# Remodelling an antibody Fv on the aphid LAMTOR5 surface

The antibody Fv covers a mixed surface on its target, the late endosomal/lysosomal adaptor and MAPK and MTOR activator 5 (LAMTOR5) from aphids. Part of that surface is greasy, formed by a helix and neighbouring strands; part is a glycine-containing loop leading to a lysine. LAMTOR5 belongs to the Ragulator complex, which helps control growth signalling at the lysosome. No laboratory measurements were used: the structures and the binding effects described here are all computational predictions.

Target sequence: MEQSVLDEVSQLQSEHNVVGVLVSDNRGLCIFSSGGVKSDVSGHITFIANHISKLDTNEPYPTIVLKSDNKSCLIKGCENSCVSVLYENKQ

Starting Fv sequence: VH: EVQLVESGGGLVQPDGSLRLSCAVSGYSSSSFFEINWIRQTPGKGLEWVASVSNVGLKFYNPSVKGRITISRDGSKNTFYLQMNSLRAEDTAVYYCAKTSATGDKTSMDVWGQGTLVTVSS VL: DIQLTQSPSSLSASVGDRVTITCRASKSVSLNGDNFLNWYQQKPGRAPKLLIYAASNLQSGVPSRFSGSGSGTDFTLTISSLQPEDFATYYCQQTYSFPLTFGQGTKVEIK

Folding the sequences together gives this model.
């Protein structure tokens, strides 16, 4: 996994209460999960990341943030994997 | 059969450093693999310290972040806990433990025997 | 941080007794029917041993007199007929959010 992605996850932990983390391969298979997440969504997350990468071919791995009232989900792709981090919003 | 053995504990001066090792043997699967460090004192009970996953993600208890670093020897099944700026409250028995997931559920299913760290002047 | 509070902190019981230990979480540790709560047994001088994972699933090799139940914030470990080898300290643990946390423990002693 790329160091820049590892650093981004580390930064999130310093700023937020992390609920869960999910890592999928480029086929959407879950290769790691921890915390309050379910691995059966890894294919959906990979699908989202793959389609959003087409917005700008010069930026193939954008950071995607899905926000709800109480929680947010950061999705970050890299060459062979996709990381998702569920965290609680700051109040 | 997976077995974990901690080593590297001992007596250390305040503000000193110590590196703990967790040697993992008998490993036969790489699906979901995470090594945790947990410490235990009579006053605080069990406290989760840090974790590192098979994909390199690291997690730390806020109480120890900045002083303690978890790492893995990439060519071996050995995991390290580097402890710096040690304080009296870091005195504890330190365990390493392996998570194993059945589905989306994580538990610490295999533990080592523990290694004692004593911080005193 | 999710705090786990166990009740009682200690108890005395006889062989054959039914023992119930509760664990209350400061926030829900459940998601879509899955419970991120484990139970461990620890004997003096030994590492903790996993008994129950995901609130109610018996770990392989653990006797069937142990059972777990609950959801959300309230969880229970039950020993249906206490045996001599069950005198130990019992801990709950949540794995729903970081930092991972343990209850303060419940010591079960011979009366």
């Amino acid at each position: 996994m790329e160091q820049s992605v590892l650093d981004e996850v580390s930064q999130l932990q310093s700023e937020h209460n992390v609920v869960g983390v999910l890592v999928s391969d480029n086929r959407g298979l879950c290769i790691f999960s921890s915390g309050g997440v379910k691995s059966d969504v890894s294919g959906h997350i990979t699908f989202i990341a793959n389609h959003i990468s087409k917005l700008d071919t010069n930026e193939p791995y954008p950071t995607i943030v899905l926000k709800s009232d109480n929680k947010s989900c950061l999705i970050k792709g890299c060459e062979n994997s996709c990381v998702s981090v569920l965290y609680e919003n700051k109040q | 059969e997976v077995q974990l053995v901690e080593s590297g504990g001992g007596l250390v001066q305040p503000d000193g450093s110590l590196r703990l090792s967790c040697a993992v043997s008998g490993y036969s699967s790489s699906s979901f693999f995470e090594i945790n460090w947990i410490r235990q004192t009579p006053g605080k009970g069990l406290e989760w310290v840090a974790s590192v996953s098979n994909v390199g993600l690291k997690f730390y208890n806020p109480s120890v972040k900045g002083r303690i670093t978890i790492s893995r020897d990439g060519s071996k099944n050995t995991f390290y806990l580097q402890m710096n700026s040690l304080r009296a409250e870091d005195t504890a028995v330190y365990y390493c433990a392996k998570t194993s997931a059945t589905g989306d559920k994580t538990s610490m299913d295999v533990w080592g025997q523990g290694t004692l760290v004593t911080v005193s002047s | 941080d999710i705090q786990l509070t166990q009740s009682p902190s200690s108890l005395s019981a006889s062989v054959g007794d039914r023992v119930t230990i509760t664990c209350r979480a400061s926030k829900s540790v459940s998601l879509n029917g899955d419970n991120f709560l484990n139970w461990y047994q620890q004997k003096p001088g030994r590492a903790p041993k996993l008994l129950i994972y995901a609130a109610s699933n018996l770990q392989s090799g653990v006797p069937s007199r142990f059972s777990g139940s609950g959801s959300g914030t309230d969880f229970t470990l039950t020993i249906s007929s206490l045996q001599p080898e069950d005198f130990a300290t019992y801990y709950c643990q949540q794995t729903y959010s970081f930092p991972l946390t343990f209850g303060q423990g419940t010591k079960v002693e011979i009366k």

Residues are numbered sequentially along each chain. In the starting model, VH Val55, Leu57 and Phe59 covered a hydrophobic patch that included the target's Leu6, Val9, Val21 and Phe32. VL Tyr96 and Phe98 lay along the target's Val18, Val19 and Gly36. Charge pairs completed the interface: VL Asp34 with the target's Lys38, and VL Lys27 with its Glu88. This starting Fv was the first reference.

## VH Phe32Ser

The binder with VH Phe32Ser was predicted to bind the target about as avidly as the reference, which was therefore kept. Phe32 of VH, in CDR-H1, had no steady contact with the target. The serine touched the target's Phe32 and its side chain hydrogen-bonded to the backbone of Ser33, while VH Glu34 gained a hydrogen bond to Ser34. Why these additions brought no predicted gain is not clear from the contacts.

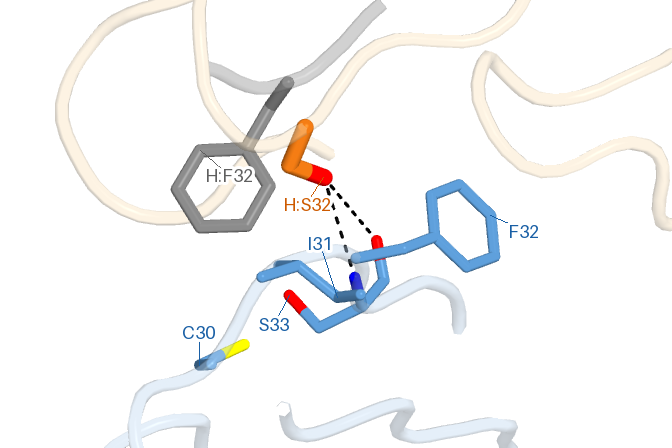
VH Phe32Ser near target residues Cys30, Ile31, Phe32 and Ser33, with the old side chain in gray, the new one in orange and the target in blue. Here and below, any dashes link polar atoms that lie close in one sampled model; the discussion ignores those that don't recur across predictions.

## VL Phe98Tyr

Grafting VL Phe98Tyr onto the reference was predicted to improve its grip on the target, and this design became the new reference. Phe98, in CDR-L3, paired backbone to backbone with the target's Val18 and also packed against it. Tyrosine kept both contacts and added a hydrogen bond to Ser34. The likely benefit was a polar group at the end of an aromatic ring that still suited the site.

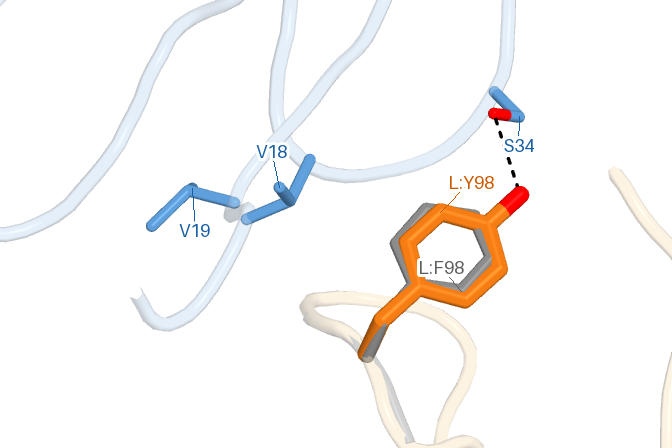
VL Phe98Tyr beside target residues Val18, Val19 and Ser34.

## VH Phe59Arg

With VH Phe59Arg, the complex was expected to be less stable than the reference, which stayed in place. Phe59, in CDR-H2, rested on the target's Gln13, Val21 and Phe32. Arginine still reached Gln13 and Val21 and formed hydrogen bonds to Gln13 and Ser34, but lost Phe32. The backbone hydrogen bond from VH Tyr60 to Gln13 also disappeared. A charged side chain probably paid a price for sitting in a largely greasy patch.

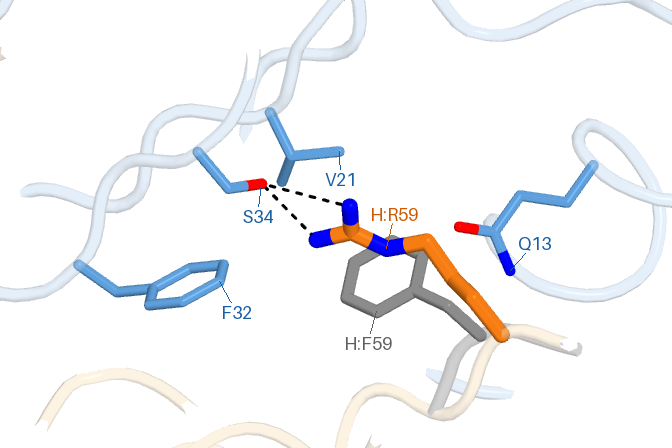
VH Phe59Arg with target residues Gln13, Val21, Phe32 and Ser34.

## VL Asp34Asn + Tyr96Trp + Tyr98Pro

The binder with VL Asp34Asn, Tyr96Trp and Tyr98Pro was predicted to bind far less avidly than the reference, which was retained. In the reference, Asp34 formed a salt bridge with the target's Lys38, Tyr96 bonded to Lys71 and paired with the Gly36 backbone, and Tyr98 held Val18 and Ser34. The model gave no trustworthy placement for any of the three replacements, so their new contacts cannot be described. Asparagine does remove the negative charge facing Lys38, but the damage cannot be divided among the substitutions.

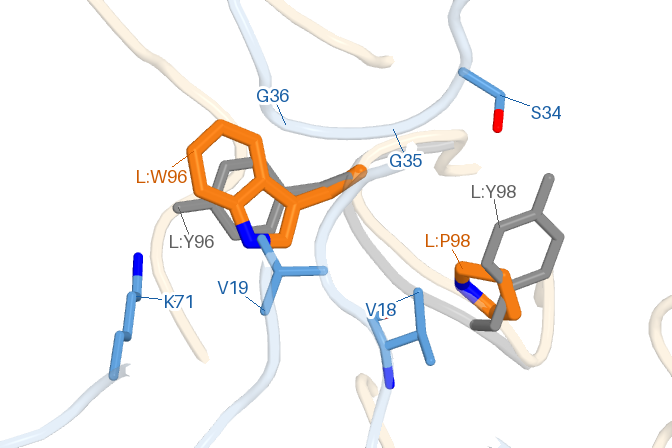
VL Tyr96Trp and Tyr98Pro laid onto the earlier design's pose, near target residues Val18, Val19, Ser34, Gly35, Gly36 and Lys71.

## VH Ala101Gly

Grafting VH Ala101Gly onto the reference was predicted to leave its grip on the target essentially unchanged, so the reference stood. Neither alanine nor glycine at this CDR-H3 position made steady contact with the target. Around it, VH Phe32 and Thr102 gained contacts with the target's Ile31, Cys30 and Phe32, while VH Phe33, Asn54 and Val55 lost contacts with Phe32 and Ile31. These gains and losses may roughly have cancelled.

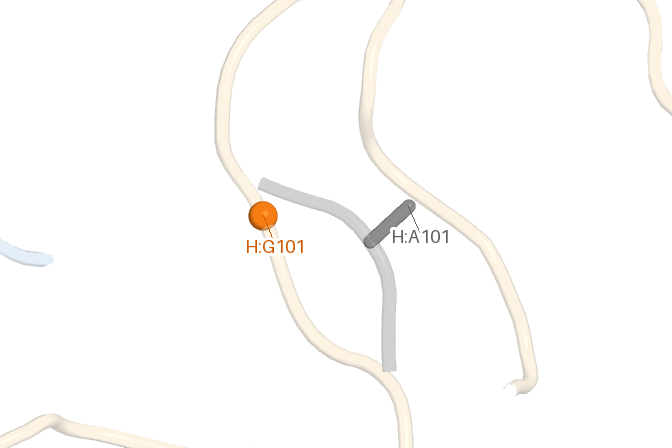
VH Ala101Gly, with no target residue close enough to be drawn.

## VL Tyr96Leu

With VL Tyr96Leu, the complex was expected to be less stable than the reference, which was kept. Tyr96 had packed on the target's Val19 and Gly36, paired with the Gly36 backbone and hydrogen-bonded to Lys71. Leucine kept only the contact with Val19. It is greasy enough for that valine but has no polar group to offer Lys71, a plausible reason for the predicted loss.

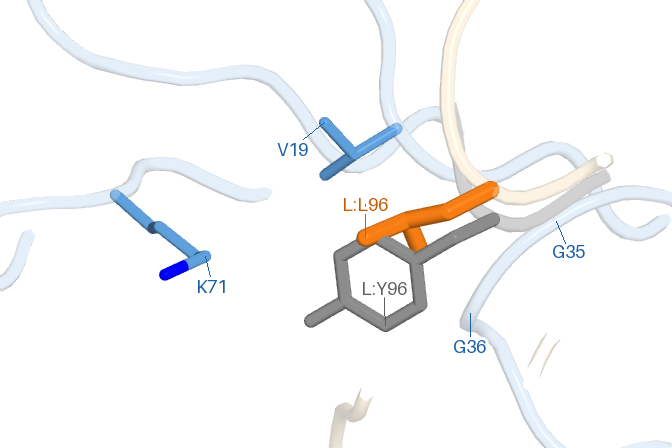
VL Tyr96Leu near target residues Val19, Gly35, Gly36 and Lys71.

## VH Lys58Gln

The binder with VH Lys58Gln was predicted to bind about as avidly as the reference, which remained unchanged. This CDR-H2 residue met the target's Gln13 through a backbone hydrogen bond, and glutamine preserved it. Because the side chain itself made no listed contact, its identity probably mattered little.

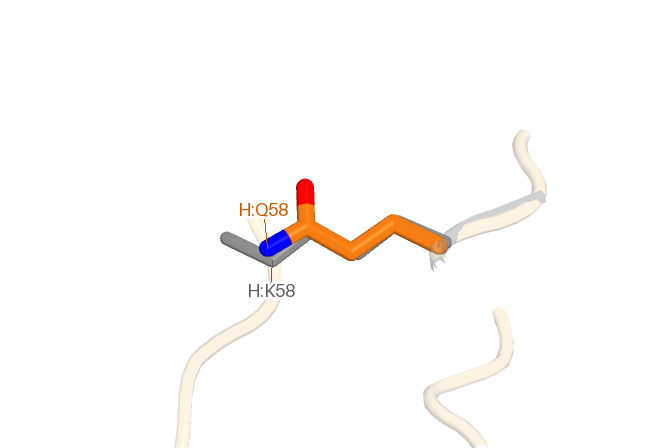
VH Lys58Gln, with no target residue close enough to be drawn.

## VL Leu31Trp

Grafting VL Leu31Trp onto the reference was predicted to loosen its grip on the target, and the reference was kept. Leu31, in CDR-L1, packed on the target's Gly36, Val37 and Lys38. Tryptophan made only marginal contact with Gly36 and Lys71, and VH Gly103 lost its backbone hydrogen bond to Ser33. The much larger side chain was probably a poor fit for the space leucine had filled.

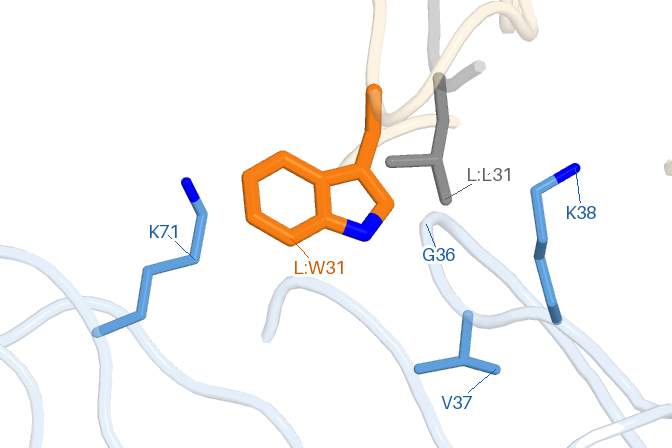
VL Leu31Trp beside target residues Gly36, Val37, Lys38 and Lys71.

## VL Leu31Asn + Tyr96Leu + Tyr98Phe

With VL Leu31Asn, Tyr96Leu and Tyr98Phe together, the complex was expected to be much less stable than the reference, which stayed. Asn31 exchanged leucine's packing for a side-chain hydrogen bond to the Gly36 backbone. Leu96 kept the backbone pairing with Gly36 but lost Val19 and Lys71. Phe98 packed on Val18 and Val19 without the backbone pairing to Val18 or the bond to Ser34. Tyr96Leu had been unfavorable alone, and losing several polar contacts at once probably added to the harm, though the shares remain unknown.

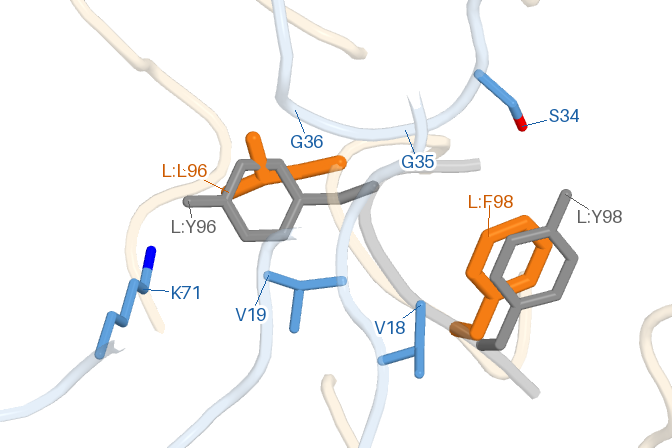
VL Tyr96Leu and Tyr98Phe near target residues Val18, Val19, Ser34, Gly35, Gly36 and Lys71.

## VH Phe59Tyr

The binder with VH Phe59Tyr was predicted to bind less avidly than the reference, so phenylalanine was retained. Tyrosine kept the packing on the target's Gln13 and Val21 but not on Phe32. The backbone hydrogen bonds from VH Lys58 and Tyr60 to Gln13 were lost, although VH Asp104 gained bonds to Ser39. As with arginine, added polarity seems to have suited this position poorly.

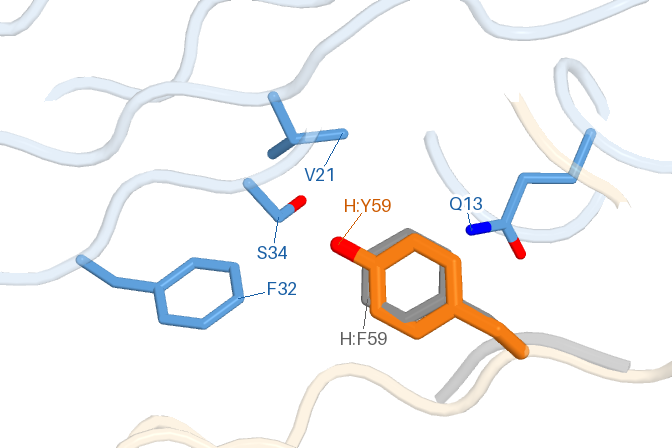
VH Phe59Tyr with target residues Gln13, Val21, Phe32 and Ser34.

## VH Leu57Tyr

Grafting VH Leu57Tyr onto the reference was predicted to loosen its grip on the target severely, and the reference stood. Leu57, in CDR-H2, packed on the target's Leu6, Val9 and Phe32. Tyrosine touched all three, plus Met1 and Val21, so its own contacts do not explain the result. Nearby, VH Asn54, Val55 and Lys58 each lost a contact. One possible cost was placing a polar hydroxyl in hydrophobic surroundings.

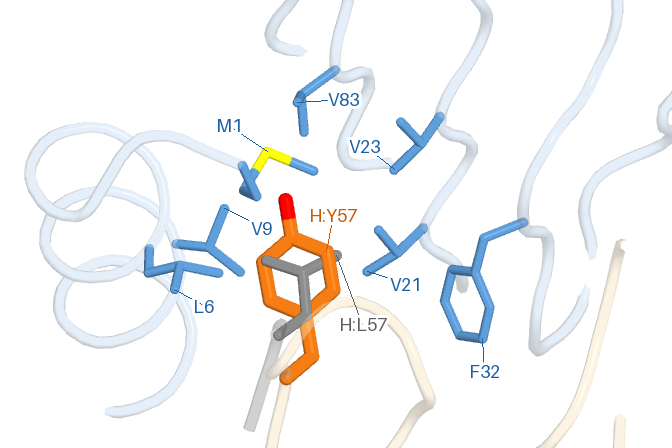
VH Leu57Tyr among target residues Met1, Leu6, Val9, Val21, Val23, Phe32 and Val83.

## VH Phe59His

With VH Phe59His, the complex was expected to be less stable than the reference, which was kept. Histidine hydrogen-bonded to the target's Gln13 but lost the packing on Val21 and Phe32. The backbone bonds from VH Lys58 and Tyr60 to Gln13 also went. A smaller, more polar ring was probably a weak substitute for phenylalanine here.

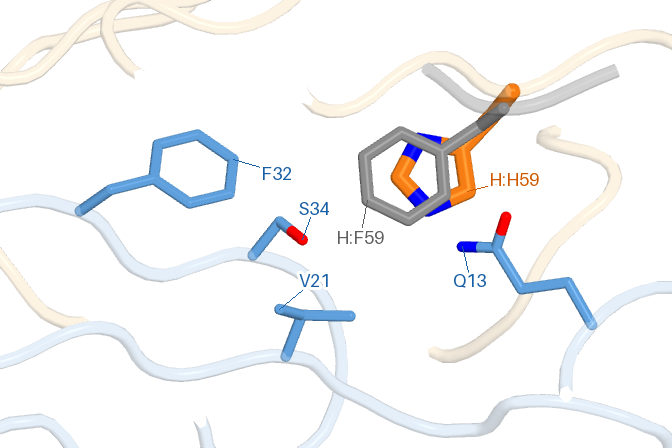
VH Phe59His with target residues Gln13, Val21, Phe32 and Ser34.

## VH Ser53Ala + VH Lys105Tyr + VL Phe36Tyr

The binder with VH Ser53Ala, VH Lys105Tyr and VL Phe36Tyr was predicted to bind more avidly than the reference, and it became the new one. Ala53 still packed on the target's Phe32, and Tyr36 still packed on Gly35 and Gly36. Lys105 had made no steady contact, whereas Tyr105 packed on Lys38. VH Asp104 also gained hydrogen bonds to Ser33 and Ser39. Removing a positive charge near Lys38 may have helped, but the three substitutions were never separated.

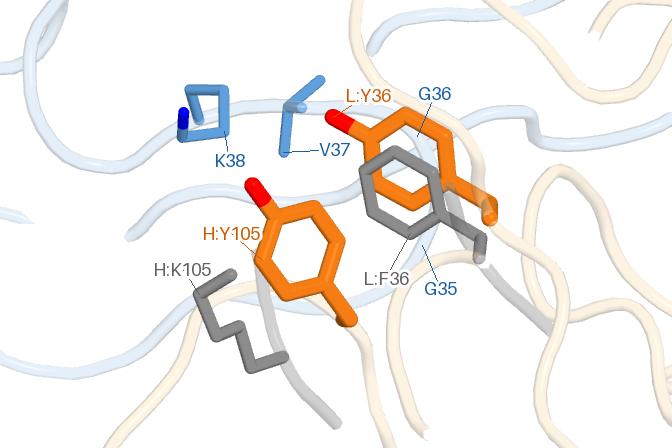
VL Phe36Tyr and VH Lys105Tyr near target residues Gly35, Gly36, Val37 and Lys38.

## VL Leu100Phe

Grafting VL Leu100Phe onto the reference was predicted to improve its grip on the target, and this design became the reference. Leu100, in CDR-L3, had no steady contact; the larger phenylalanine just reached the target's Ser34 and Gly35. VH Glu34 gained a hydrogen bond to Ser34 and VH Tyr105 one to Lys38, while VH Phe59 lost Phe32 and VH Asp104 lost Ser33. The benefit may have come largely through these neighbours, since the new ring itself touched so little.

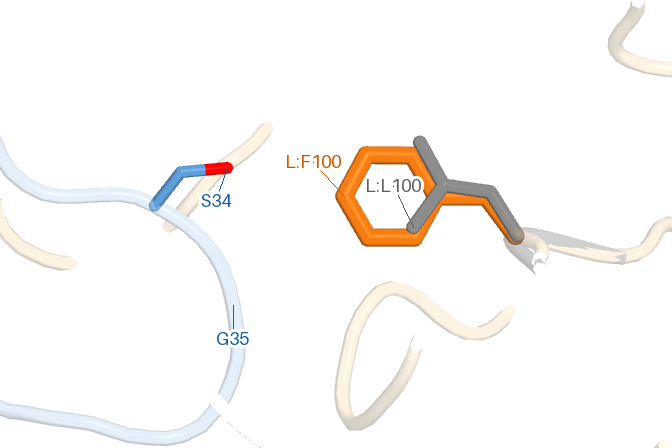
VL Leu100Phe beside target residues Ser34 and Gly35.

## VH Leu57Phe

With VH Leu57Phe, the complex was expected to be about as stable as the reference, which was not replaced. Phenylalanine kept the target's Met1, Leu6 and Val9, gave up Phe32, and gained Val21, Val23 and Val83. One greasy side chain had probably stood in adequately for another.

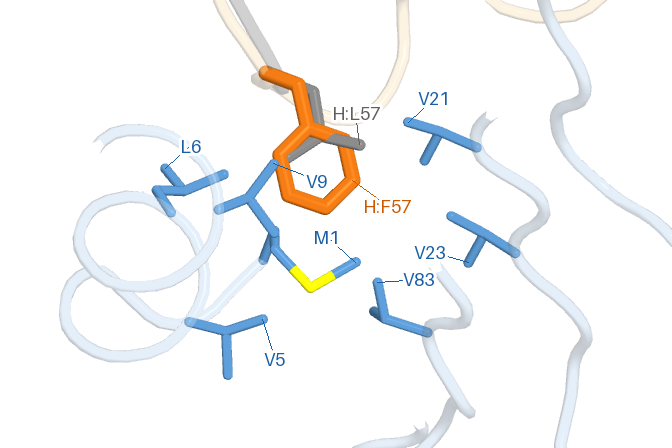
VH Leu57Phe among target residues Met1, Val5, Leu6, Val9, Val21, Val23 and Val83.

## VH Leu57Met + VL Asp34Tyr + VL Thr95His

The binder with VH Leu57Met, VL Asp34Tyr and VL Thr95His was predicted to bind less avidly than the reference, which was retained. Met57 kept a broad hydrophobic footprint, and His95, like Thr95, made only marginal contact. Tyr34 packed on the target's Lys38 but could not replace the salt bridge made by Asp34. Hydrogen bonds from VH Tyr105 to Lys38 and from VH Thr106 to the Gly35 backbone were also lost. The missing negative charge is a plausible cause, though not an isolated one.

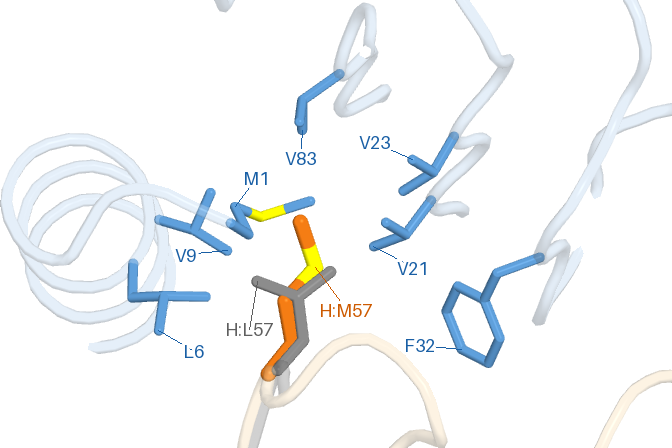
VH Leu57Met among target residues Met1, Leu6, Val9, Val21, Val23, Phe32 and Val83.

## The final design

The best design overall was the reference that emerged from VL Leu100Phe. It also carried VL Phe98Tyr, VH Ser53Ala, VH Lys105Tyr and VL Phe36Tyr, and was predicted to bind far more avidly than the starting Fv.

Final Fv sequence: VH: EVQLVESGGGLVQPDGSLRLSCAVSGYSSSSFFEINWIRQTPGKGLEWVASVANVGLKFYNPSVKGRITISRDGSKNTFYLQMNSLRAEDTAVYYCAKTSATGDYTSMDVWGQGTLVTVSS VL: DIQLTQSPSSLSASVGDRVTITCRASKSVSLNGDNYLNWYQQKPGRAPKLLIYAASNLQSGVPSRFSGSGSGTDFTLTISSLQPEDFATYYCQQTYSYPFTFGQGTKVEIK

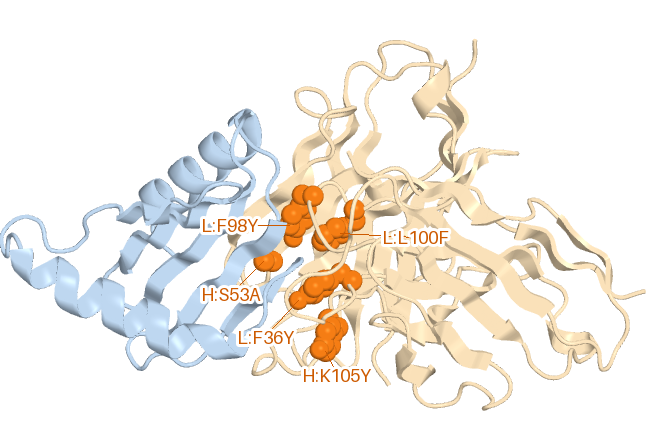
The whole final complex, with the target in pale blue, the binder in pale orange and the side chains that differ from the start shown as orange spheres.

## What this target wants from a binder

The predictions favor a hydrophobic CDR-H2 against the target's helix and strands. At VH 57, leucine or phenylalanine served about equally well, while tyrosine was strongly disfavored; methionine was tried only in company. At VH 59, phenylalanine was preferred to arginine, tyrosine and histidine, so added polarity is best avoided there.

CDR-L3 needs aromatic side chains that can also make polar contacts. Tyrosine at VL 96 can serve Val19, Gly36 and Lys71 together, and leucine was a poor replacement. Tyrosine at VL 98 adds a bond to Ser34 while keeping its hold on Val18. Phenylalanine at VL 100 was also favored, despite its slight direct contact.

Around Lys38, the models favor keeping the negative charge of VL Asp34, although its replacements were tested only alongside other changes. Tyrosine at VH 105 looks promising with the same reservation. Leucine at VL 31 was preferred to tryptophan; asparagine appeared only in a poor combination. By contrast, VH 32, 58 and 101 tolerated the single substitutions tried, making them less likely places to find large gains.